User: What is the target, and where is the binding site?

Advisor: It is TsaE, a bacterial protein involved in making the tRNA modification threonylcarbamoyladenosine. The site spans an exposed strand, neighbouring loops and a short helical stretch.

User: Here is the target sequence: MTITTHSAEKTKRVAADLAKTLRGGEVIALEGELGAGKTTFTQGLCEALGVTDTVTSPTFAIMNVYQGRFRVVHLDVYRLKSTREIAMLGLEDYLGAKDTVTLIEWPGAVDGVEWKPNATVRLASLSATDRTIEIDYGNGGRAVSTDDGDDGGTDALA

And the starting design, an 83-residue minibinder: NEEEEKFYAEAVEVLAEQLKEMQGADEVRPYGIYENGKITGFLLVTLDEDMKLYEVKNIEAYVEDGEVKAKAELKLIKEDKNQ

Predicted complex (target, then binder):
Amino acid sequence: MTITTHSAEKTKRVAADLAKTLRGGEVIALEGELGAGKTTFTQGLCEALGVTDTVTSPTFAIMNVYQGRFRVVHLDVYRLKSTREIAMLGLEDYLGAKDTVTLIEWPGAVDGVEWKPNATVRLASLSATDRTIEIDYGNGGRAVSTDDGDDGGTDALA
Amino acid sequence: NEEEEKFYAEAVEVLAEQLKEMQGADEVRPYGIYENGKITGFLLVTLDEDMKLYEVKNIEAYVEDGEVKAKAELKLIKEDKNQ
């Protein structure tokens, strides 16, 4: 799915829609060049999850932790060079935790790492005001058949 | 804020260079950990055959003669010997 947005508010709305699909334990990869809207998207996602603190993307940070409906762990792996560094820093320990949603910026920065994201969000700048947002729902997610379809066939005697 | 973040980033780079010289490491990389929009920790990773992870504690940073100077206490958290 590809969506074109013309403002930060609309980018945040796309992120809020993604947030509605989260059940905990998801890994979301964020791809895009500097200035493509990754921070704005992250802000929208966190806001939709009830995070009340300021959401930033400091150039120095490796990890930002926020608390909303889920614990949100935002990893920026741009500066990392090896799988040994990822292991040394314990970054993989956050993946798949039931109470946690993990956002990974620059997931391709380190060769040989498979993050297995439930969704990959690709942001691109088309112009000064326009962005494209492509959301690809991967097969590595927690796609369990606990879907709303079960409610239609439930034998509830109430 | 952005100015404060840049000052601490520079201070931690100074500490990384000091650690590199003290240990003869090929490279030392600094990382920041943030919680709720505030920096809560700094880490230094030595990059040689035996990687080491340090937590940076009690940073004292200031400007002297136009240069950032820094002191800190380093706590070894983890060591990965390449064998």

Each variant is compared with the working design, the best so far. How are the substitutions judged?

Advisor: All structures and effects are computed, and none is measured by experiment.

User: Are Met51→Tyr, Leu53→Phe and Asp80→Trp, in the binder's third and fourth strands, together beneficial, detrimental or neutral?

Advisor: Strongly detrimental, by prediction. The original residues cover the target's Arg84, Glu85 and Met88, with Asp80 forming a salt bridge to Arg84. Three aromatics may crowd this helix, but the variant has no reliable placement to confirm that.

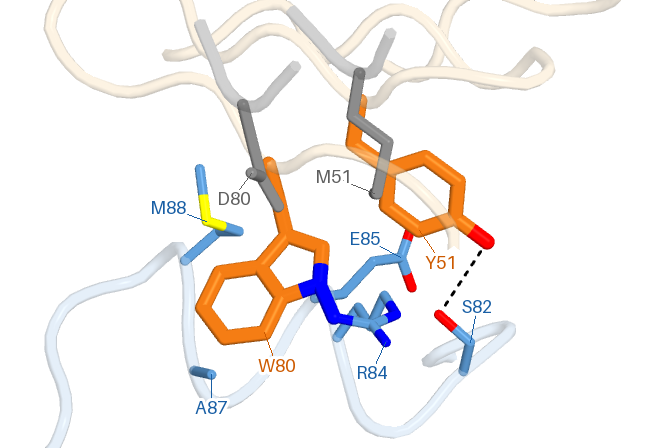
Met51→Tyr and Asp80→Trp beside target Arg84, Glu85 and Met88, with old side chains gray, new ones orange and target residues blue. Only one of the repeated predictions is pictured each time, with dashes for its possible hydrogen bonds; a bond that most other predictions lack is treated as absent in the text.

User: Would Arg29→Ala in the first strand, with Met51→Leu and Leu53→Asp, leave binding unaffected?

Advisor: No, predicted binding drops sharply. Alanine cannot keep Arg29's salt bridge to target Glu85, and aspartate puts charge where leucine met target Met88. Either could hurt, though the new arrangement is uncertain.

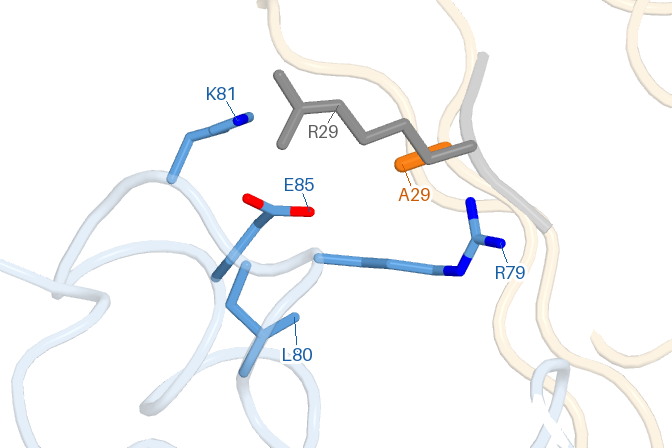
Arg29→Ala, overlaid on the earlier pose, near target Arg79, Lys81 and Glu85.

User: Does Tyr34→Gln, in the first strand, bind more tightly?

Advisor: No, predicted binding is essentially unchanged. Glutamine keeps the backbone hydrogen bonds to target Met63 and Val65, and trades contact with target Ala61 for a hydrogen bond to Thr56. The starting design stays.

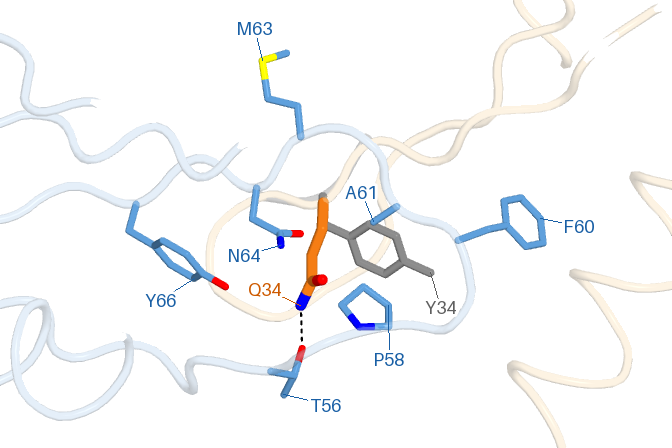
Tyr34→Gln near target Thr56, Pro58 and Asn64.

User: Do Val45→Phe in the second strand, Asp48→Gln in the following loop and Asp80→His make the binder less effective?

Advisor: Yes, in the model. Val45 and Asp48 only graze the target, while histidine removes the charge that paired with target Arg84. That is a plausible cost, but no dependable complex emerges.

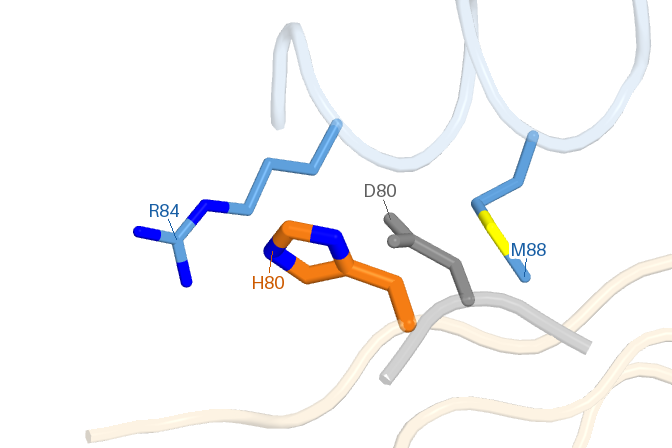
Asp80→His near target Arg84 and Met88.

User: Is Ala9→Met in the first helix, with Tyr34→Met and the loop substitutions Asn36→Arg and Gly37→Asp, a gain-of-binding variant?

Advisor: No, it is predicted to lose binding. Ala9 touched target Phe60, and binder residues 34 and 36 paired with the target's strand. With the docking unresolved, no single cause stands out.

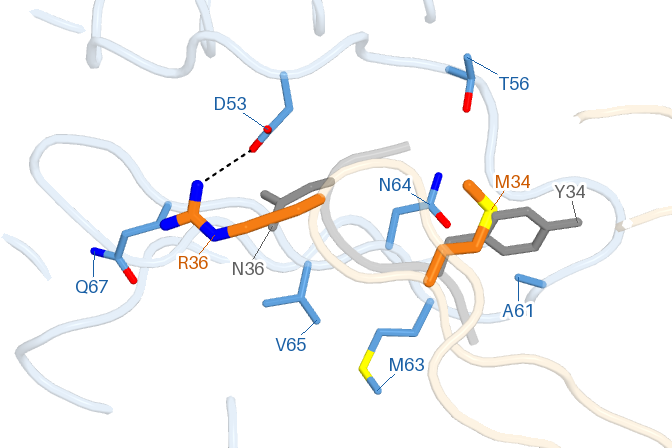
Tyr34→Met and Asn36→Arg near target Asp53, Asn64 and Val65.

User: How would you label Glu5→Asp in the first helix, Gly32→Asp in the first strand and Leu53→Phe?

Advisor: Highly detrimental in the prediction. Gly32 hydrogen-bonds through its backbone to target Phe60 and Ile62, and a charge may be unwelcome against such hydrophobic neighbours. This is inference, since the variant finds no convincing fit.

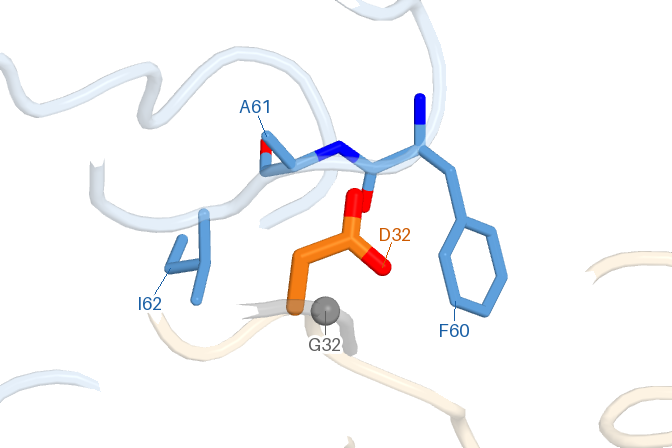
Gly32→Asp, superimposed on the earlier pose, beside target Phe60, Ala61 and Ile62.

User: Is binding indifferent to Glu5→Leu, Tyr34→Ile and, in the fourth strand, Lys78→Met?

Advisor: No, it is expected to drop. Glu5 and Tyr34 rested on target Pro58, and Lys78 on target Met88. Added hydrophobicity is not enough here, and the uncertain pose leaves the reason open.

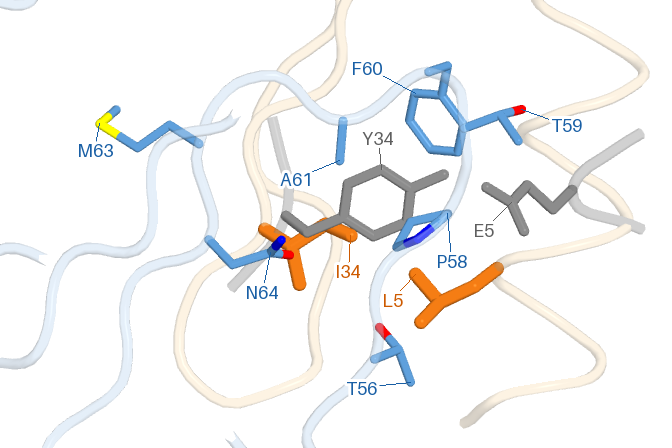
Tyr34→Ile and Glu5→Leu near target Pro58, Ala61 and Asn64.

User: Does combining Tyr8→Arg in the first helix, Gly37→Glu, Val45→Ile and Glu49→Gly in the third strand tighten binding?

Advisor: Yes, predicted binding is much tighter, and this becomes the working design. Where glycine hardly reached, Glu37 lies against target Asp53 and Thr54 and hydrogen-bonds to Thr54's backbone, despite Asp53's like charge. Ile45 now rests on target Glu85, Gly49 keeps the backbone bond to target Arg84, and Arg8 makes no lasting contact. The added contacts may help, but credit belongs to the set.

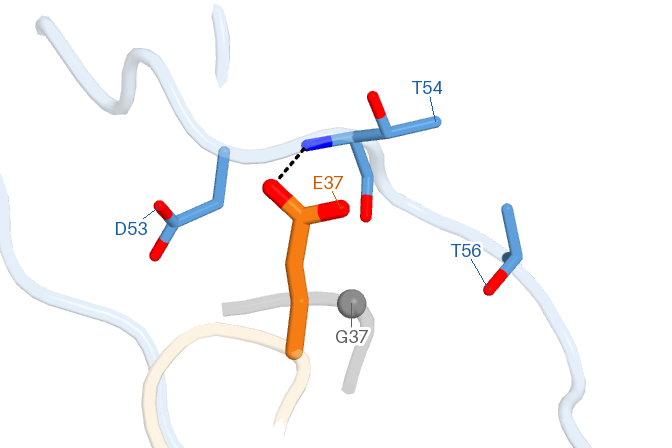
Gly37→Glu near target Asp53, Thr54 and Thr56.

User: On this background, does Tyr34→Gln make the binder less effective?

Advisor: Yes, far less, by prediction. Tyrosine here also hydrogen-bonds to the backbone of target Thr59. Glutamine retains only contact with target Asn64, losing even the backbone bonds to Met63 and Val65. A previously neutral substitution now seems to loosen the strand pairing.

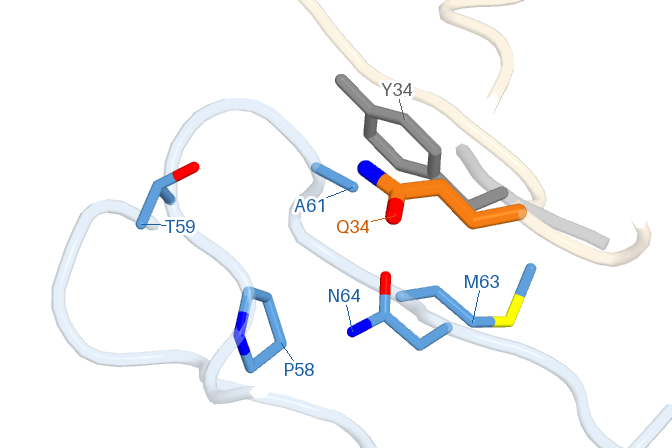
Tyr34→Gln near target Thr59, Met63 and Asn64.

User: Should Gly32→Ala count as a gain?

Advisor: Yes, a predicted gain, and it is carried forward. Alanine preserves the backbone bonds to target Phe60 and Ile62 and adds packing against Phe60, which binder Phe42 now touches too. The methyl group probably fills a small hydrophobic gap.

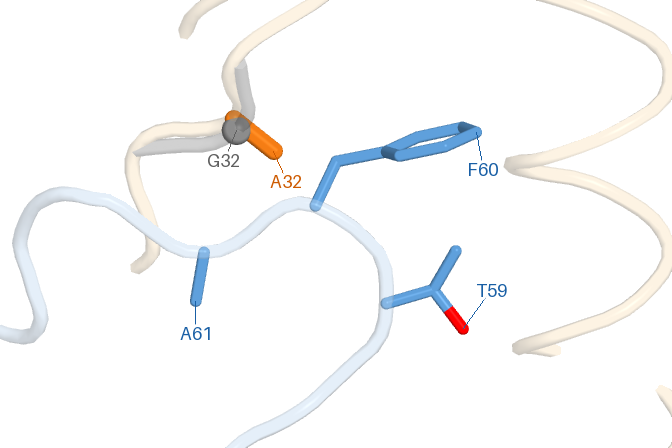
Gly32→Ala beside target Phe60 and Ala61.

User: Which label fits Arg29→Leu, Ile33→Lys, Tyr34→Phe and Glu37→Asp, along the first strand and its loop?

Advisor: Detrimental, as modelled. Leu29 forfeits the salt bridge to target Glu85, while residues 33 and 34 slip from target Met63. The shorter Asp37 loses the bond to target Thr54 but remains near Asp53's like charge. Any of these could contribute.

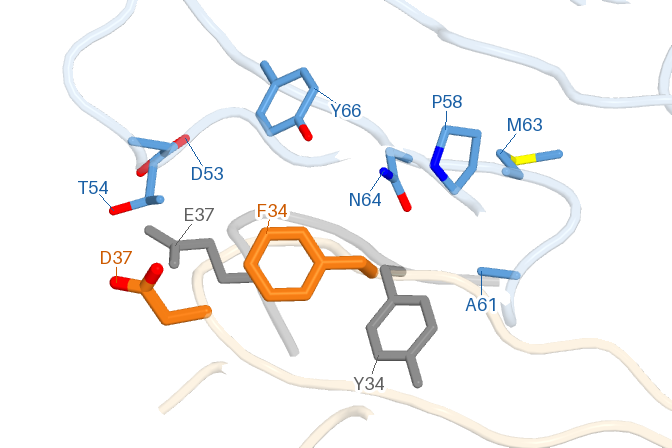
Tyr34→Phe and Glu37→Asp near target Asp53, Thr54 and Tyr66.

User: Would Tyr31→Arg, in the first strand, leave binding unaffected?

Advisor: No, computed binding falls steeply. Tyrosine lies against target Ile62, Arg79 and Leu80. Arginine gives up the Arg79 and Leu80 packing and forms a salt bridge with target Glu85, while binder Arg29 loses its own. The two arginines apparently compete for one partner.

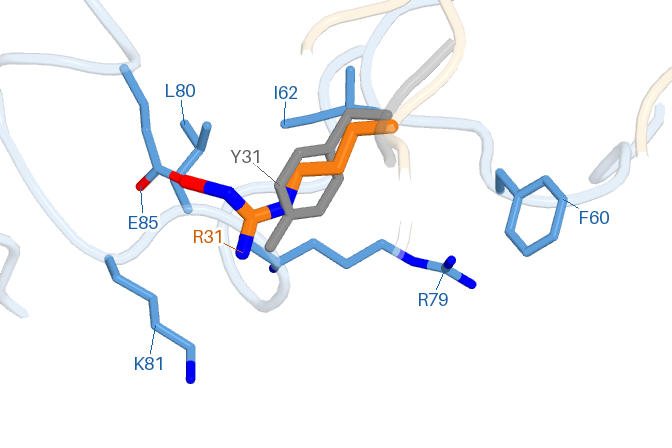
Tyr31→Arg near target Ile62, Leu80 and Glu85.

User: Do Pro30→Ala in the first strand, Ala32→Tyr and Lys78→Arg bind more tightly together?

Advisor: No, predicted binding is much weaker. Ala30 largely leaves target Phe60, while Tyr32 and Arg78 keep their predecessors' contacts. The binder's Glu13 and Ala16 lose target Thr59 and Phe60, so the bulky tyrosine may be displacing the binder's helix.

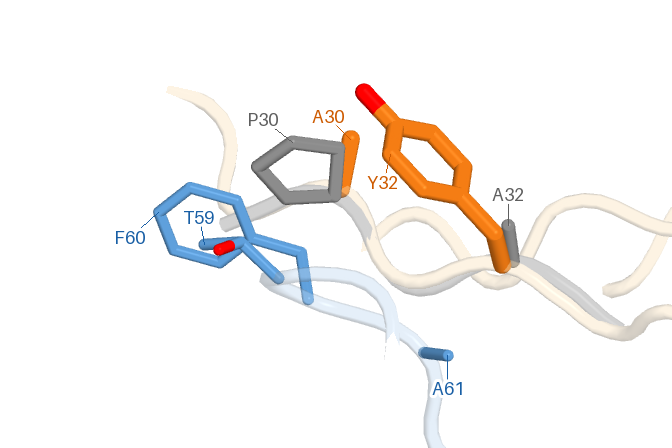
Ala32→Tyr and Pro30→Ala near target Thr59 and Phe60.

User: Is the binder less effective with Tyr34→Phe alone?

Advisor: Yes, the model finds it less effective. The ring packing and strand pairing survive, but without the hydroxyl, the bond to target Thr59's backbone disappears. Binder Ala16 and Ala32 also stop packing against target Phe60. A polar tip may help seat this region.

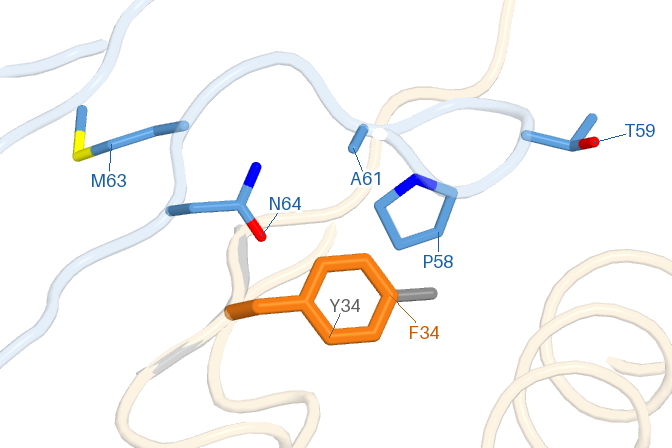
Tyr34→Phe near target Pro58, Thr59 and Asn64.

User: Is Tyr31→Ile, Ile33→Trp and Met51→Glu a gain-of-binding combination?

Advisor: No, the expected loss is large. It removes the ring lying on target Ile62 and Leu80, adds bulk beside target Met63, and puts negative charge near target Glu85. No trustworthy pose distinguishes these possible causes.

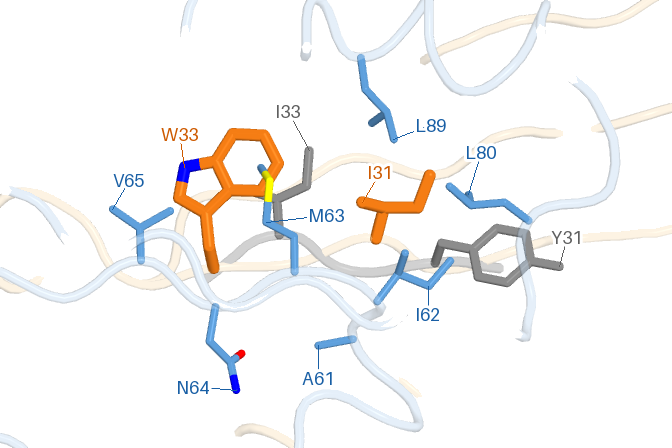
Tyr31→Ile and Ile33→Trp near target Ile62, Met63 and Leu80.

User: What label suits Pro30→Leu, Tyr34→Gln and, in the third strand, Val63→Ile?

Advisor: Beneficial, by prediction, so this is the new working design. Gln34 lacks tyrosine's bond to target Thr59, but keeps the strand pairing and hydrogen-bonds to target Asn64. Binder Arg8 and Ala9 now meet target Phe60, which Leu30 only brushes, and binder Ile63 has no stable target contact. Glutamine's effect appears to depend on its surroundings, and no substitution earns the credit alone.

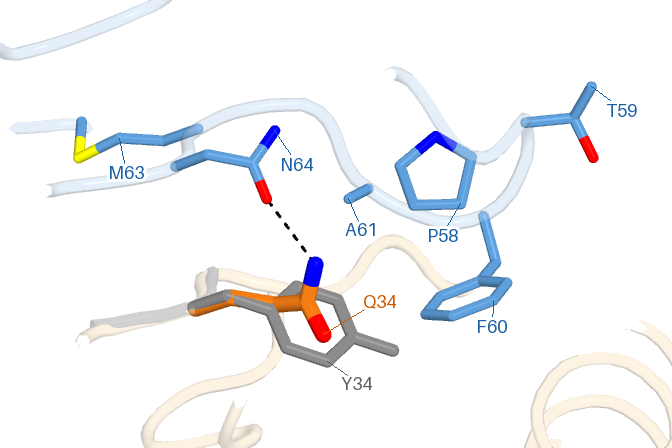
Tyr34→Gln near target Ala61, Met63 and Asn64.

User: Would the loop substitutions Asn36→Trp, Glu37→Thr and Asn82→Glu leave binding as it is?

Advisor: No, predicted binding drops greatly. Trp36 keeps its backbone bond to target Val65, but Thr37 loses hold of target Asp53 and Thr54, and Glu82 scarcely reaches target Arg84. Binder Ala32 also loses its backbone bond to target Phe60, suggesting the disturbance spreads along the strand.

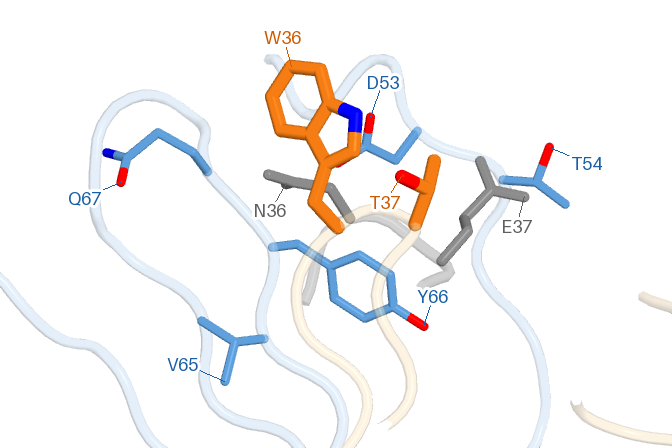
Asn36→Trp and Glu37→Thr near target Asp53, Thr54 and Val65.

User: Does Ala32→Leu, with Glu35→Ser in the same strand and Lys81→Leu near the binder's end, bind more tightly?

Advisor: No, modelled binding is far weaker. Leu32 keeps alanine's contacts, but binder Arg8 and Ala9 leave target Phe60, perhaps crowded out. Ser35 mostly loses target Val65, while Leu81, like the lysine, only skims target Arg84.

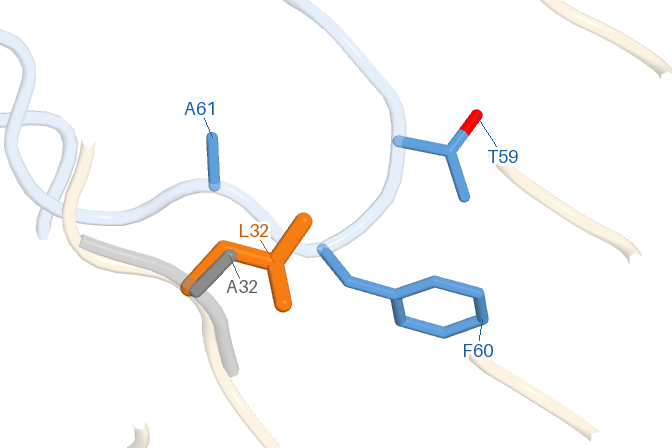
Ala32→Leu beside target Phe60 and Ala61.

User: Which design is best overall, and what does this target want?

Advisor: The best carries Tyr8→Arg, Pro30→Leu, Gly32→Ala, Tyr34→Gln, Gly37→Glu, Val45→Ile, Glu49→Gly and Val63→Ile. It is predicted to bind far better than the start, with a confidently modelled interface.

Its sequence is: NEEEEKFRAEAVEVLAEQLKEMQGADEVRLYAIQENEKITGFLLITLDGDMKLYEVKNIEAYIEDGEVKAKAELKLIKEDKNQ

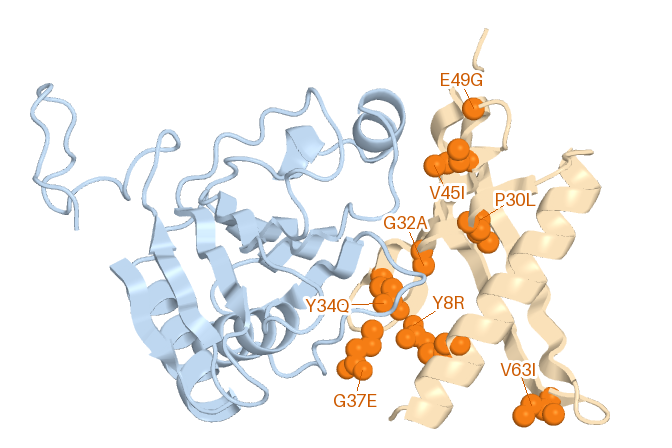
The final complex, with the target pale blue, the binder pale orange and side chains that differ from the start as orange spheres.

The predictions favor a binder strand whose backbone, at positions 32, 34 and 36, pairs with the target from Phe60 to Val65. Position 32 suits alanine, leaving room for the binder's helix around target Phe60. Position 31 suits tyrosine against target Ile62 and Leu80, and position 34 a polar-tipped tyrosine or glutamine, depending on context.

With less direct evidence, they favor binder Glu37 reaching target Thr54, salt bridges from binder Arg29 to target Glu85 and binder Asp80 to target Arg84, and aliphatic Ile45 and Met51 against the target's helix.

They disfavor arginine at binder position 31 and phenylalanine at 34. Bulk or charge at 32 and aromatics facing the target's helix also look best avoided, though these appear only alongside other substitutions.